# Substitutions in a minibinder against a Hyphomicrobiales PAS fold-4 domain

The starting design was a helical minibinder of 66 residues that could not be placed with confidence on its target, a PAS fold-4 domain-containing protein from Hyphomicrobiales. All structures and binding outcomes here were predicted computationally, not measured.

Target sequence: MEWPAHLKSAVSLMLPAKAQIVLFWGPEFVALYNDAYAPTIGQKHPRALGRPARENWAELWDDLEPLLQRVLDTGETVFAKDRPFYIERHGYPETVYFDISYSPVQNEAGEIGGVLCIVSETTERVVAQERQRLLAREANHRARICLPSSTASSI

Starting binder: SPKFSWLGLMMLVQDLLPSPGEEFKEKFNDIMEKYKDPKDALEYIKDVLEDNGQYKYVKIVEKYLQ

A model of the two together, with the target as the first chain:
């Protein structure tokens, strides 16, 4: 059976895009993703392409599947900034952060065929912001320690 | 480019070859594991099409190889 027209259209649109895009198609959430997205899953690429997402997003499936199913069931976009995910894309666990937009892709009959996921990793920004907060707290702590009423320099 | 990405190659195969069912998807996944470069996989697919007399599809694949 040929791919439905709205699947072909979505894939054609995402192919040249520089945005990180993965499409989870059908009830098995078959993963179709562009080149910009491929580094997001590390060494799981290229085997993950065209397979049910449960096989290659297994370590985060309990978190991811409810979000995808909500889009399929309701047609409402799931949107979040700096959302944490646990992943094992390089053979070890890591926490990463993403801005996410999960939206429905409708077929010609108005039925939702899949979930179009546009993502942008924000891990470095989130980690850098936390590091800056910790450094600022340490500087403020040191300043409070150095404010006695005496002239002693022993503190 | 789109013509040398795995997704682009999958779309080409799906759109240009008759009846890509579950059996064909498994064979395509085997090709993705065998070849690191989608261009090499496309060359292999062209050779298979030639061997099976699918010459109109060979011409289409040749355009993608340029």
């Amino acid at each position: 059976m040929e791919w439905p027209a709205h699947l072909k259209s979505a894939v054609s649109l995402m192919l040249p895009a520089k945005a990180q895009i993965v499409l989870f198609w059908g009830p098995e959430f078959v993963a179709l993703y562009n080149d910009a997205y491929a580094p997001t899953i590390g060494q799981k690429h290229p085997r993950a392409l065209g397979r049910p997402a449960r096989e290659n997003w297994a370590e985060l499936w309990d978190d991811l599947e409810p979000l995808l199913q909500r889009v399929l069931d309701t047609g409402e976009t799931v949107f979040a900034k700096d959302r944490p995910f646990y992943i094992e894309r390089h053979g070890y666990p890591e926490t990463v952060y993403f801005d996410i937009s999960y939206s429905p892709v409708q077929n010609e009959a108005g039925e939702i065929g899949g979930v179009l996921c546009i993502v942008s990793e924000t891990t470095e920004r989130v980690v850098a912001q936390e590091r800056q907060r910790l450094l600022a707290r340490e500087a403020n702590h040191r300043a409070r320690i150095c404010l006695p009423s005496s002239t002693a320099s022993s503190i | 480019s789109p013509k040398f990405s795995w997704l682009g190659l999958m779309m080409l195969v799906q759109d240009l070859l008759p009846s890509p069912g579950e059996e064909f998807k498994e064979k395509f996944n085997d090709i993705m594991e065998k070849y690191k470069d989608p261009k090499d996989a496309l060359e292999y697919i062209k050779d298979v099409l030639e061997d099976n007399g699918q010459y109109k599809y060979v011409k289409i694949v040749e355009k993608y190889l340029q």

Each mutant was built on the best design so far, the incumbent, and compared with it. All substitutions were in the binder.

## 1. Q14→R

Q14→R, in helix 1, scored below the starting design. It replaced a neutral amide with a long, positive side chain, but neither version had a reliable pose from which to read a cause.

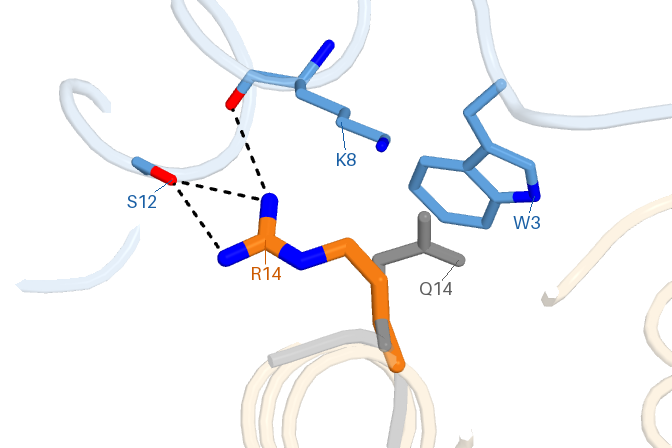
Q14→R near target W3, K8 and S12, with the old binder laid onto the new pose (old side chain gray, new orange, target residues blue). Each close-up shows one of several predicted models, with close polar atoms joined by dashes; a bond that most other predictions lack is treated as absent in the text.

## 2. M10→A/Q14→L

M10→A/Q14→L ranked lower than the start. The pair shortened one helix 1 side chain and made another hydrophobic. Placement stayed uncertain, and the effects could not be separated.

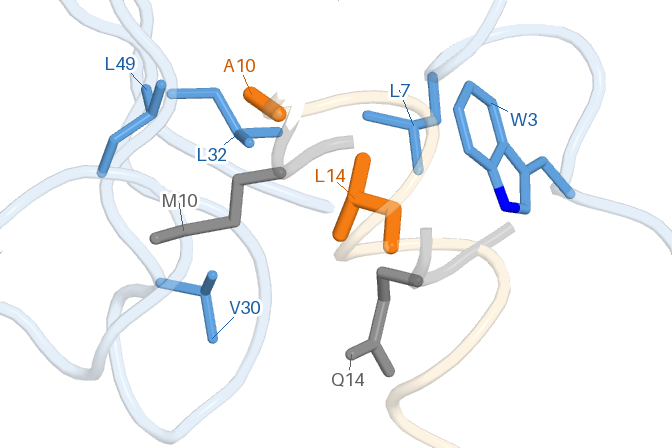
M10→A/Q14→L with target W3, L7, V30, L32 and L49, the old binder superimposed on the new pose.

## 3. L7→I

With L7→I in helix 1, predicted affinity decreased. Isoleucine branches nearer the backbone and generally suits helices less well than leucine, but there were no dependable contacts to interpret.

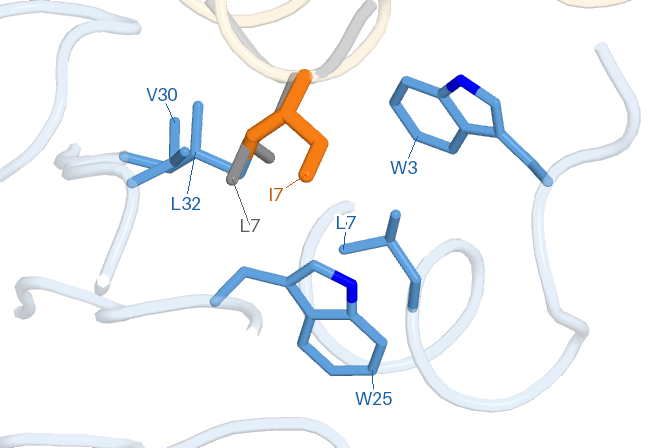
Binder L7→I with target W3, L7, W25, V30 and L32, the old binder overlaid on the new pose.

## 4. G8→K/Q14→K

G8→K/Q14→K was disfavored by the calculation. Adding positive charge to helix 1 left the binding mode unresolved, and neither lysine could be blamed individually.

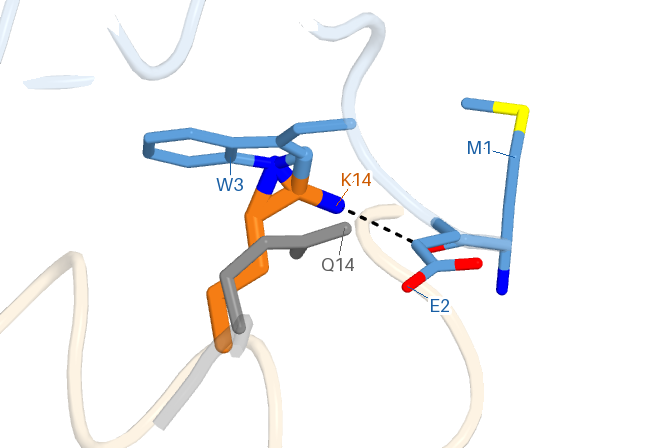
Q14→K beside target M1, E2 and W3.

## 5. L7→M

L7→M scored below the start. Methionine kept this helix 1 position hydrophobic while adding flexibility. Without a settled pose, the reason for the loss remained open.

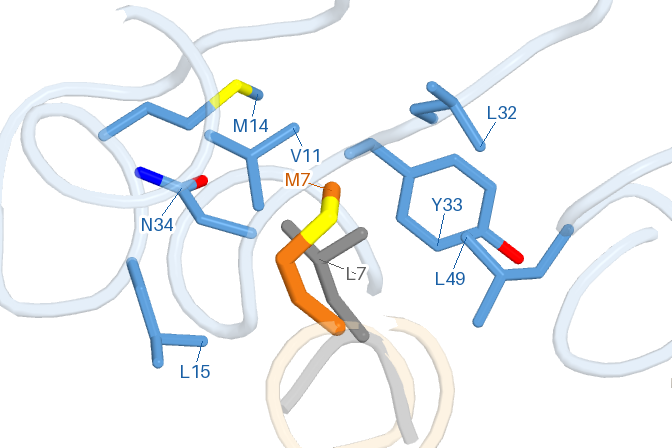
Binder L7→M among target V11, M14, L15, L32, Y33, N34 and L49.

## 6. E33→L

E33→L, in helix 2, ranked lower, leaving the starting design as the incumbent. Trading a negative charge for a hydrophobic group produced no trustworthy interface to explain the result.

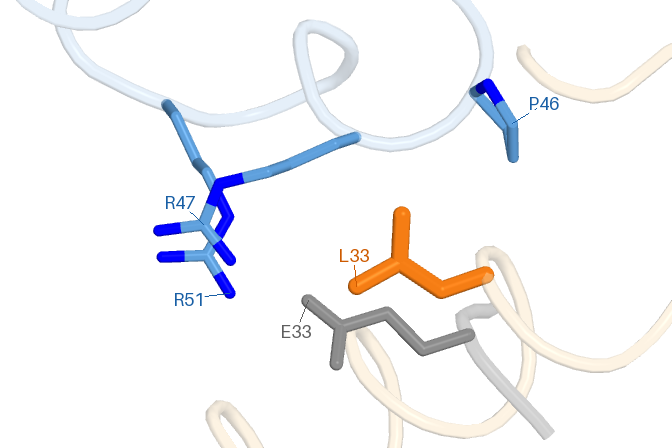
E33→L with target P46, R47 and R51.

## 7. M10→L

With M10→L, predicted affinity decreased. A branched side chain of similar size replaced methionine in helix 1, and the binder's position on the target was still in doubt.

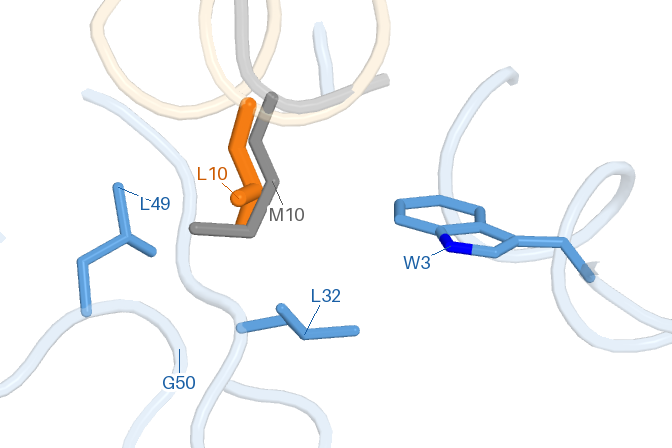
M10→L near target W3, L32, L49 and G50.

## 8. P38→D

P38→D scored far above the start and became the incumbent. The binder now had a defined pose, yet D38, in the loop between helices 2 and 3, made no persistent contact with the target. The benefit was therefore probably indirect. Aspartate relaxes proline's backbone restriction and can cap the start of a helix, either of which might have helped arrange the helices.

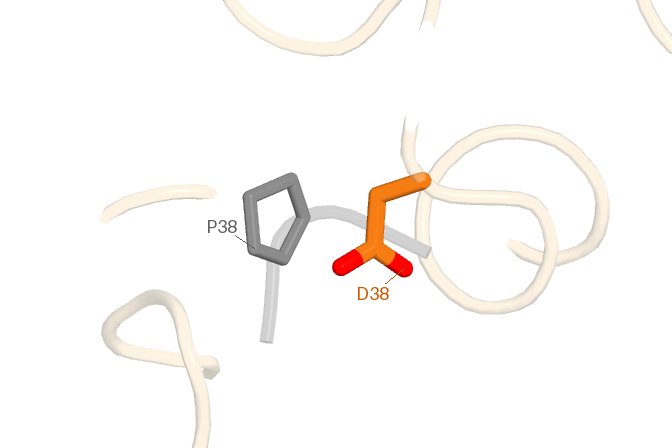
P38→D, the old binder laid onto the new pose, with no target residue near enough to draw.

## 9. M10→A/E43→Y

M10→A/E43→Y ranked higher, and both substitutions were carried forward. In helix 1, M10 had rested against target L32, L49 and G50, whereas A10 reached only L49. Position 43, in helix 3, had no lasting target contact before or after.

Elsewhere, binder L7 gained packing against target Y33, and binder Q14 gained a hydrogen bond to the backbone of target G50. The smaller alanine may have let helix 1 seat more closely, although a contribution from Y43 could not be excluded.

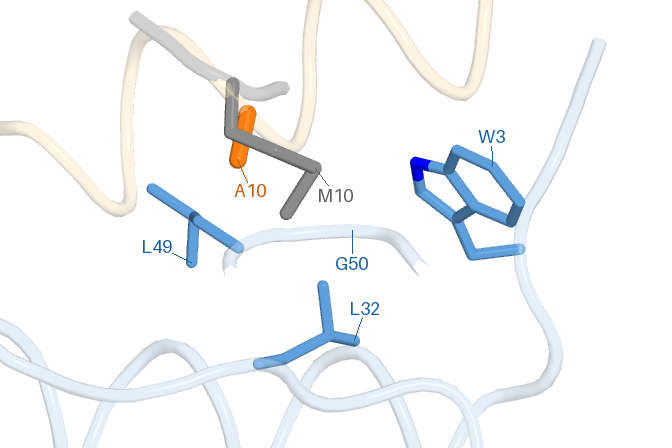
M10→A with target W3, L32, L49 and G50.

## 10. Y44→M

Y44→M, in helix 3, ranked far lower than the incumbent. The tyrosine had packed against target P46 and L49 and hydrogen-bonded to the L49 backbone. With methionine, which has neither a ring nor a hydroxyl, the binder could no longer be placed reliably. This suggested that Y44 helped anchor it.

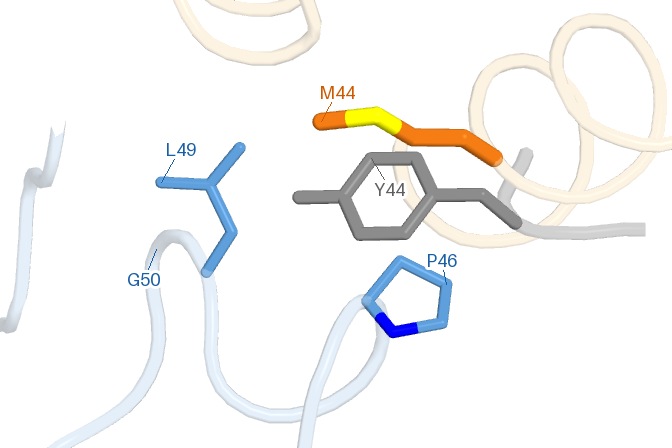
Y44→M beside target P46, L49 and G50.

## 11. Y44→K

With Y44→K, predicted affinity decreased sharply. Lysine still lay against target L49 and hydrogen-bonded to the backbones of target P46 and L49, but it gave up packing on P46 and brought a positive charge close to target R51. Binder Q14 also lost its hydrogen bond to target G50, and binder D51 its salt bridge with target R47. Repulsion and the missing ring plausibly outweighed the lysine's hydrogen bonds.

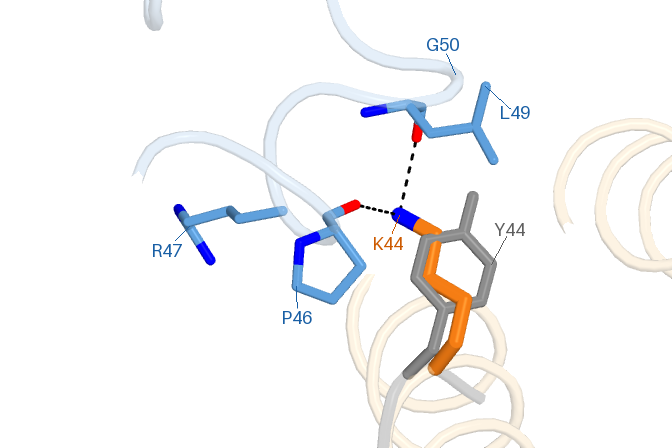
Y44→K with target P46, R47, L49 and G50.

## 12. L7→M/Q14→N

L7→M/Q14→N was strongly disfavored by the calculation. Binder L7 had nestled among target V11, M14, L15, L32 and Y33, and methionine kept all but V11. Binder Q14 had packed against target W3 and bonded to the G50 backbone, while the shorter asparagine only grazed G50.

Binder W6 lost its backbone hydrogen bond to target D35, and both W6 and binder Y44 stopped packing against target L49. The spread of losses suggested a shifted interface, though neither substitution could be singled out.

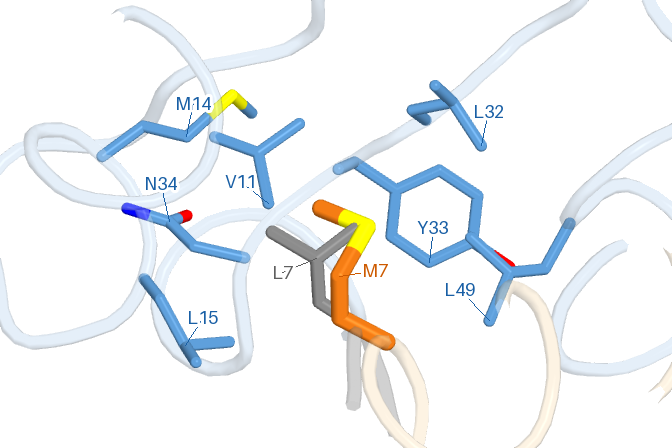
Binder L7→M surrounded by target V11, M14, L15, L32, Y33, N34 and L49.

## 13. Y44→W

Y44→W scored below the incumbent. Tryptophan preserved packing against target P46 and L49, but its hydrogen bond went to the backbone of P46 instead of L49. Binder D47 lost its salt bridges with target R47 and R51. The penalty was smaller than with methionine or lysine, consistent with a site that preferred an aromatic ring but accommodated the larger indole at its neighbors' expense.

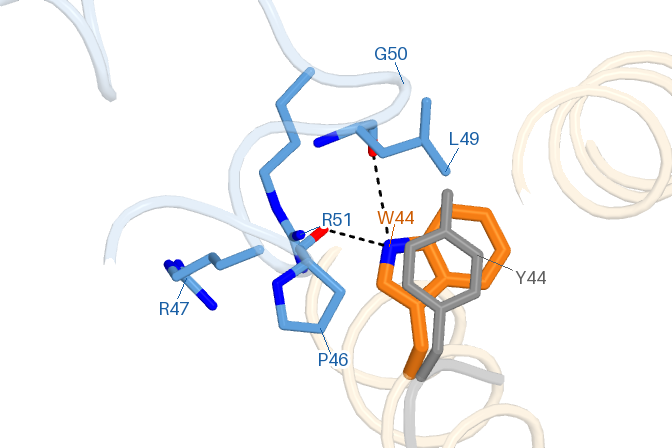
Y44→W near target P46, R47, L49, G50 and R51.

## 14. S5→D

S5→D, in the loop before helix 1, ranked far lower. Serine had only brushed target L15 and D35, yet with aspartate the whole pose became uncertain. A carboxylate may have been poorly tolerated beside the acidic D35 and hydrophobic L15.

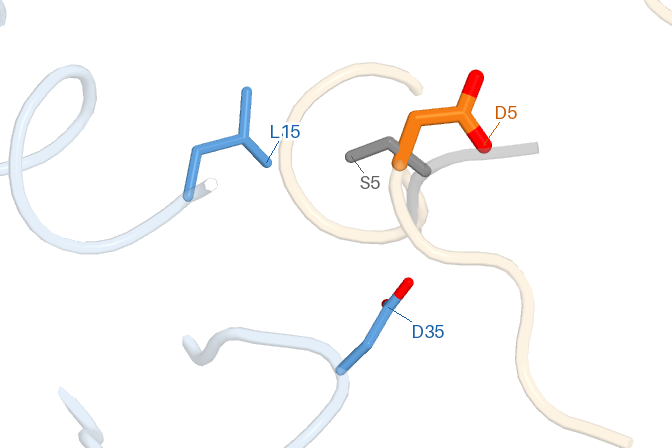
S5→D with target L15 and D35.

## 15. P2→Y/D15→N

P2→Y/D15→N scored about level with the incumbent and was not kept. In the binder's opening loop, P2 had made glancing contact with target D35, while Y2 packed against D35 and A38. In helix 1, D15 had skimmed target M1 and W3, while N15 packed against W3. The contacts did not explain why this added packing brought no net gain.

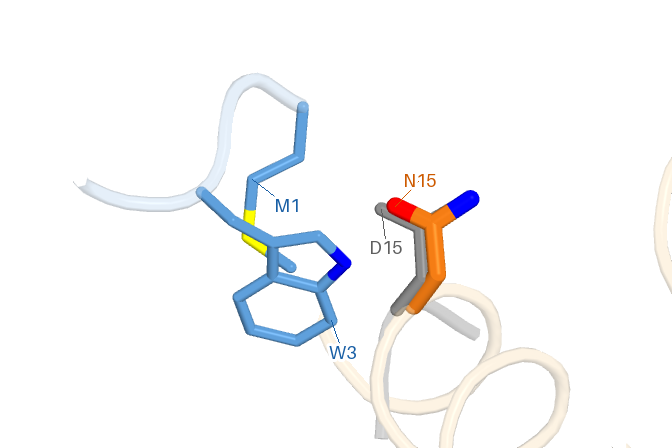
D15→N beside target M1 and W3.

## 16. M11→F

With M11→F in helix 1, predicted affinity decreased greatly. Methionine had fitted against target W3, L7, V11 and L32, and phenylalanine kept all except L32. A rigid ring probably could not follow this hydrophobic surface as the flexible chain had.

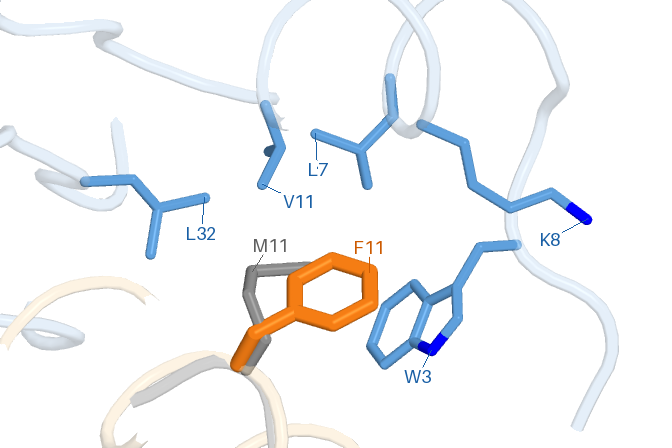
M11→F among target W3, L7, K8, V11 and L32.

## 17. Q14→L

Q14→L was favored by the calculation and became the incumbent. Leucine kept the contact between this helix 1 position and target W3, and replaced the hydrogen bond to target G50 with packing. Binder Y44 lost its packing against target L49. A nonpolar side chain beside the W3 ring apparently more than repaid these losses.

A10 and L14 had ranked lower together in mutant 2. Their value thus seemed to depend on the background, which now included D38 and Y43.

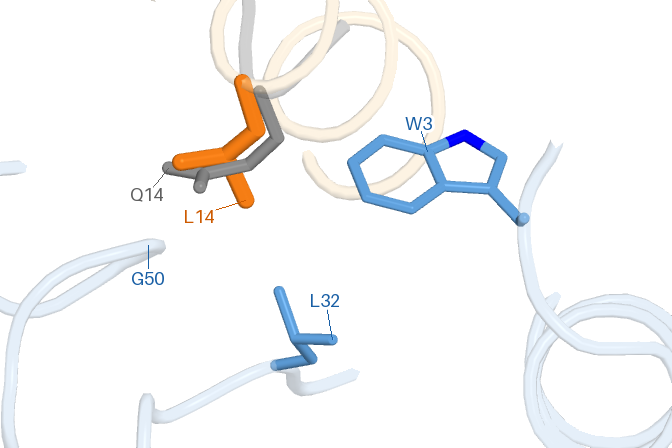
Q14→L with target W3, L32 and G50.

## The final design

The best design was mutant 17, carrying M10→A/Q14→L/P38→D/E43→Y. It ranked far higher than the start and had a confidently predicted interface.

Final binder: SPKFSWLGLAMLVLDLLPSPGEEFKEKFNDIMEKYKDDKDALYYIKDVLEDNGQYKYVKIVEKYLQ

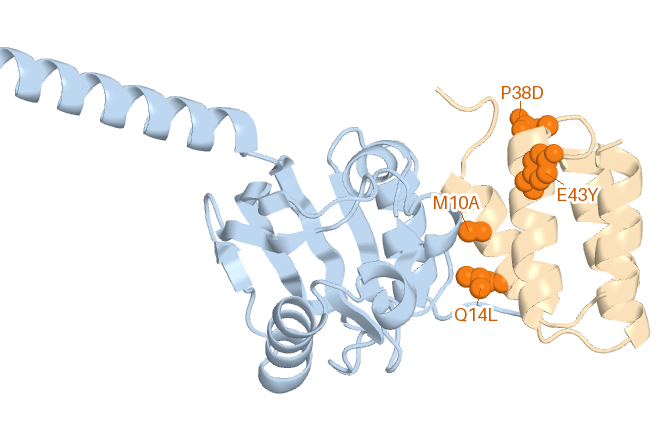
The whole final complex, with the target pale blue, the binder pale orange and side chains that differ from the start as orange spheres.

## What this target wants from a binder

The predictions favored a largely hydrophobic face on helix 1. Binder L7 sat against target V11, M14, L15, L32 and Y33, and the flexible binder M11 covered target W3, L7, V11 and L32. Binder W6 packed against target H45, P46 and L49, with hydrogen bonds to H45 and, through its backbone, D35. Once the pose was established, leucine was preferred to glutamine at binder position 14. A small A10 fitted beside target L49, though its benefit was never isolated. Binder D15 and P18 met target M1 at the edge.

On helix 3, the calculation favored tyrosine at position 44, which combined packing on target P46 with a hydrogen bond to the target L49 backbone. Nearby, acidic binder D47 and D51 formed salt bridges with target R47 and R51. Away from the interface, aspartate in place of proline at binder position 38 gave the largest predicted gain.

The predictions argued against a negative charge at binder position 5, a bulky ring at 11, and replacing Y44, especially with methionine or lysine. Binder L7 was also best retained, since every mutant carrying isoleucine or methionine there ranked lower.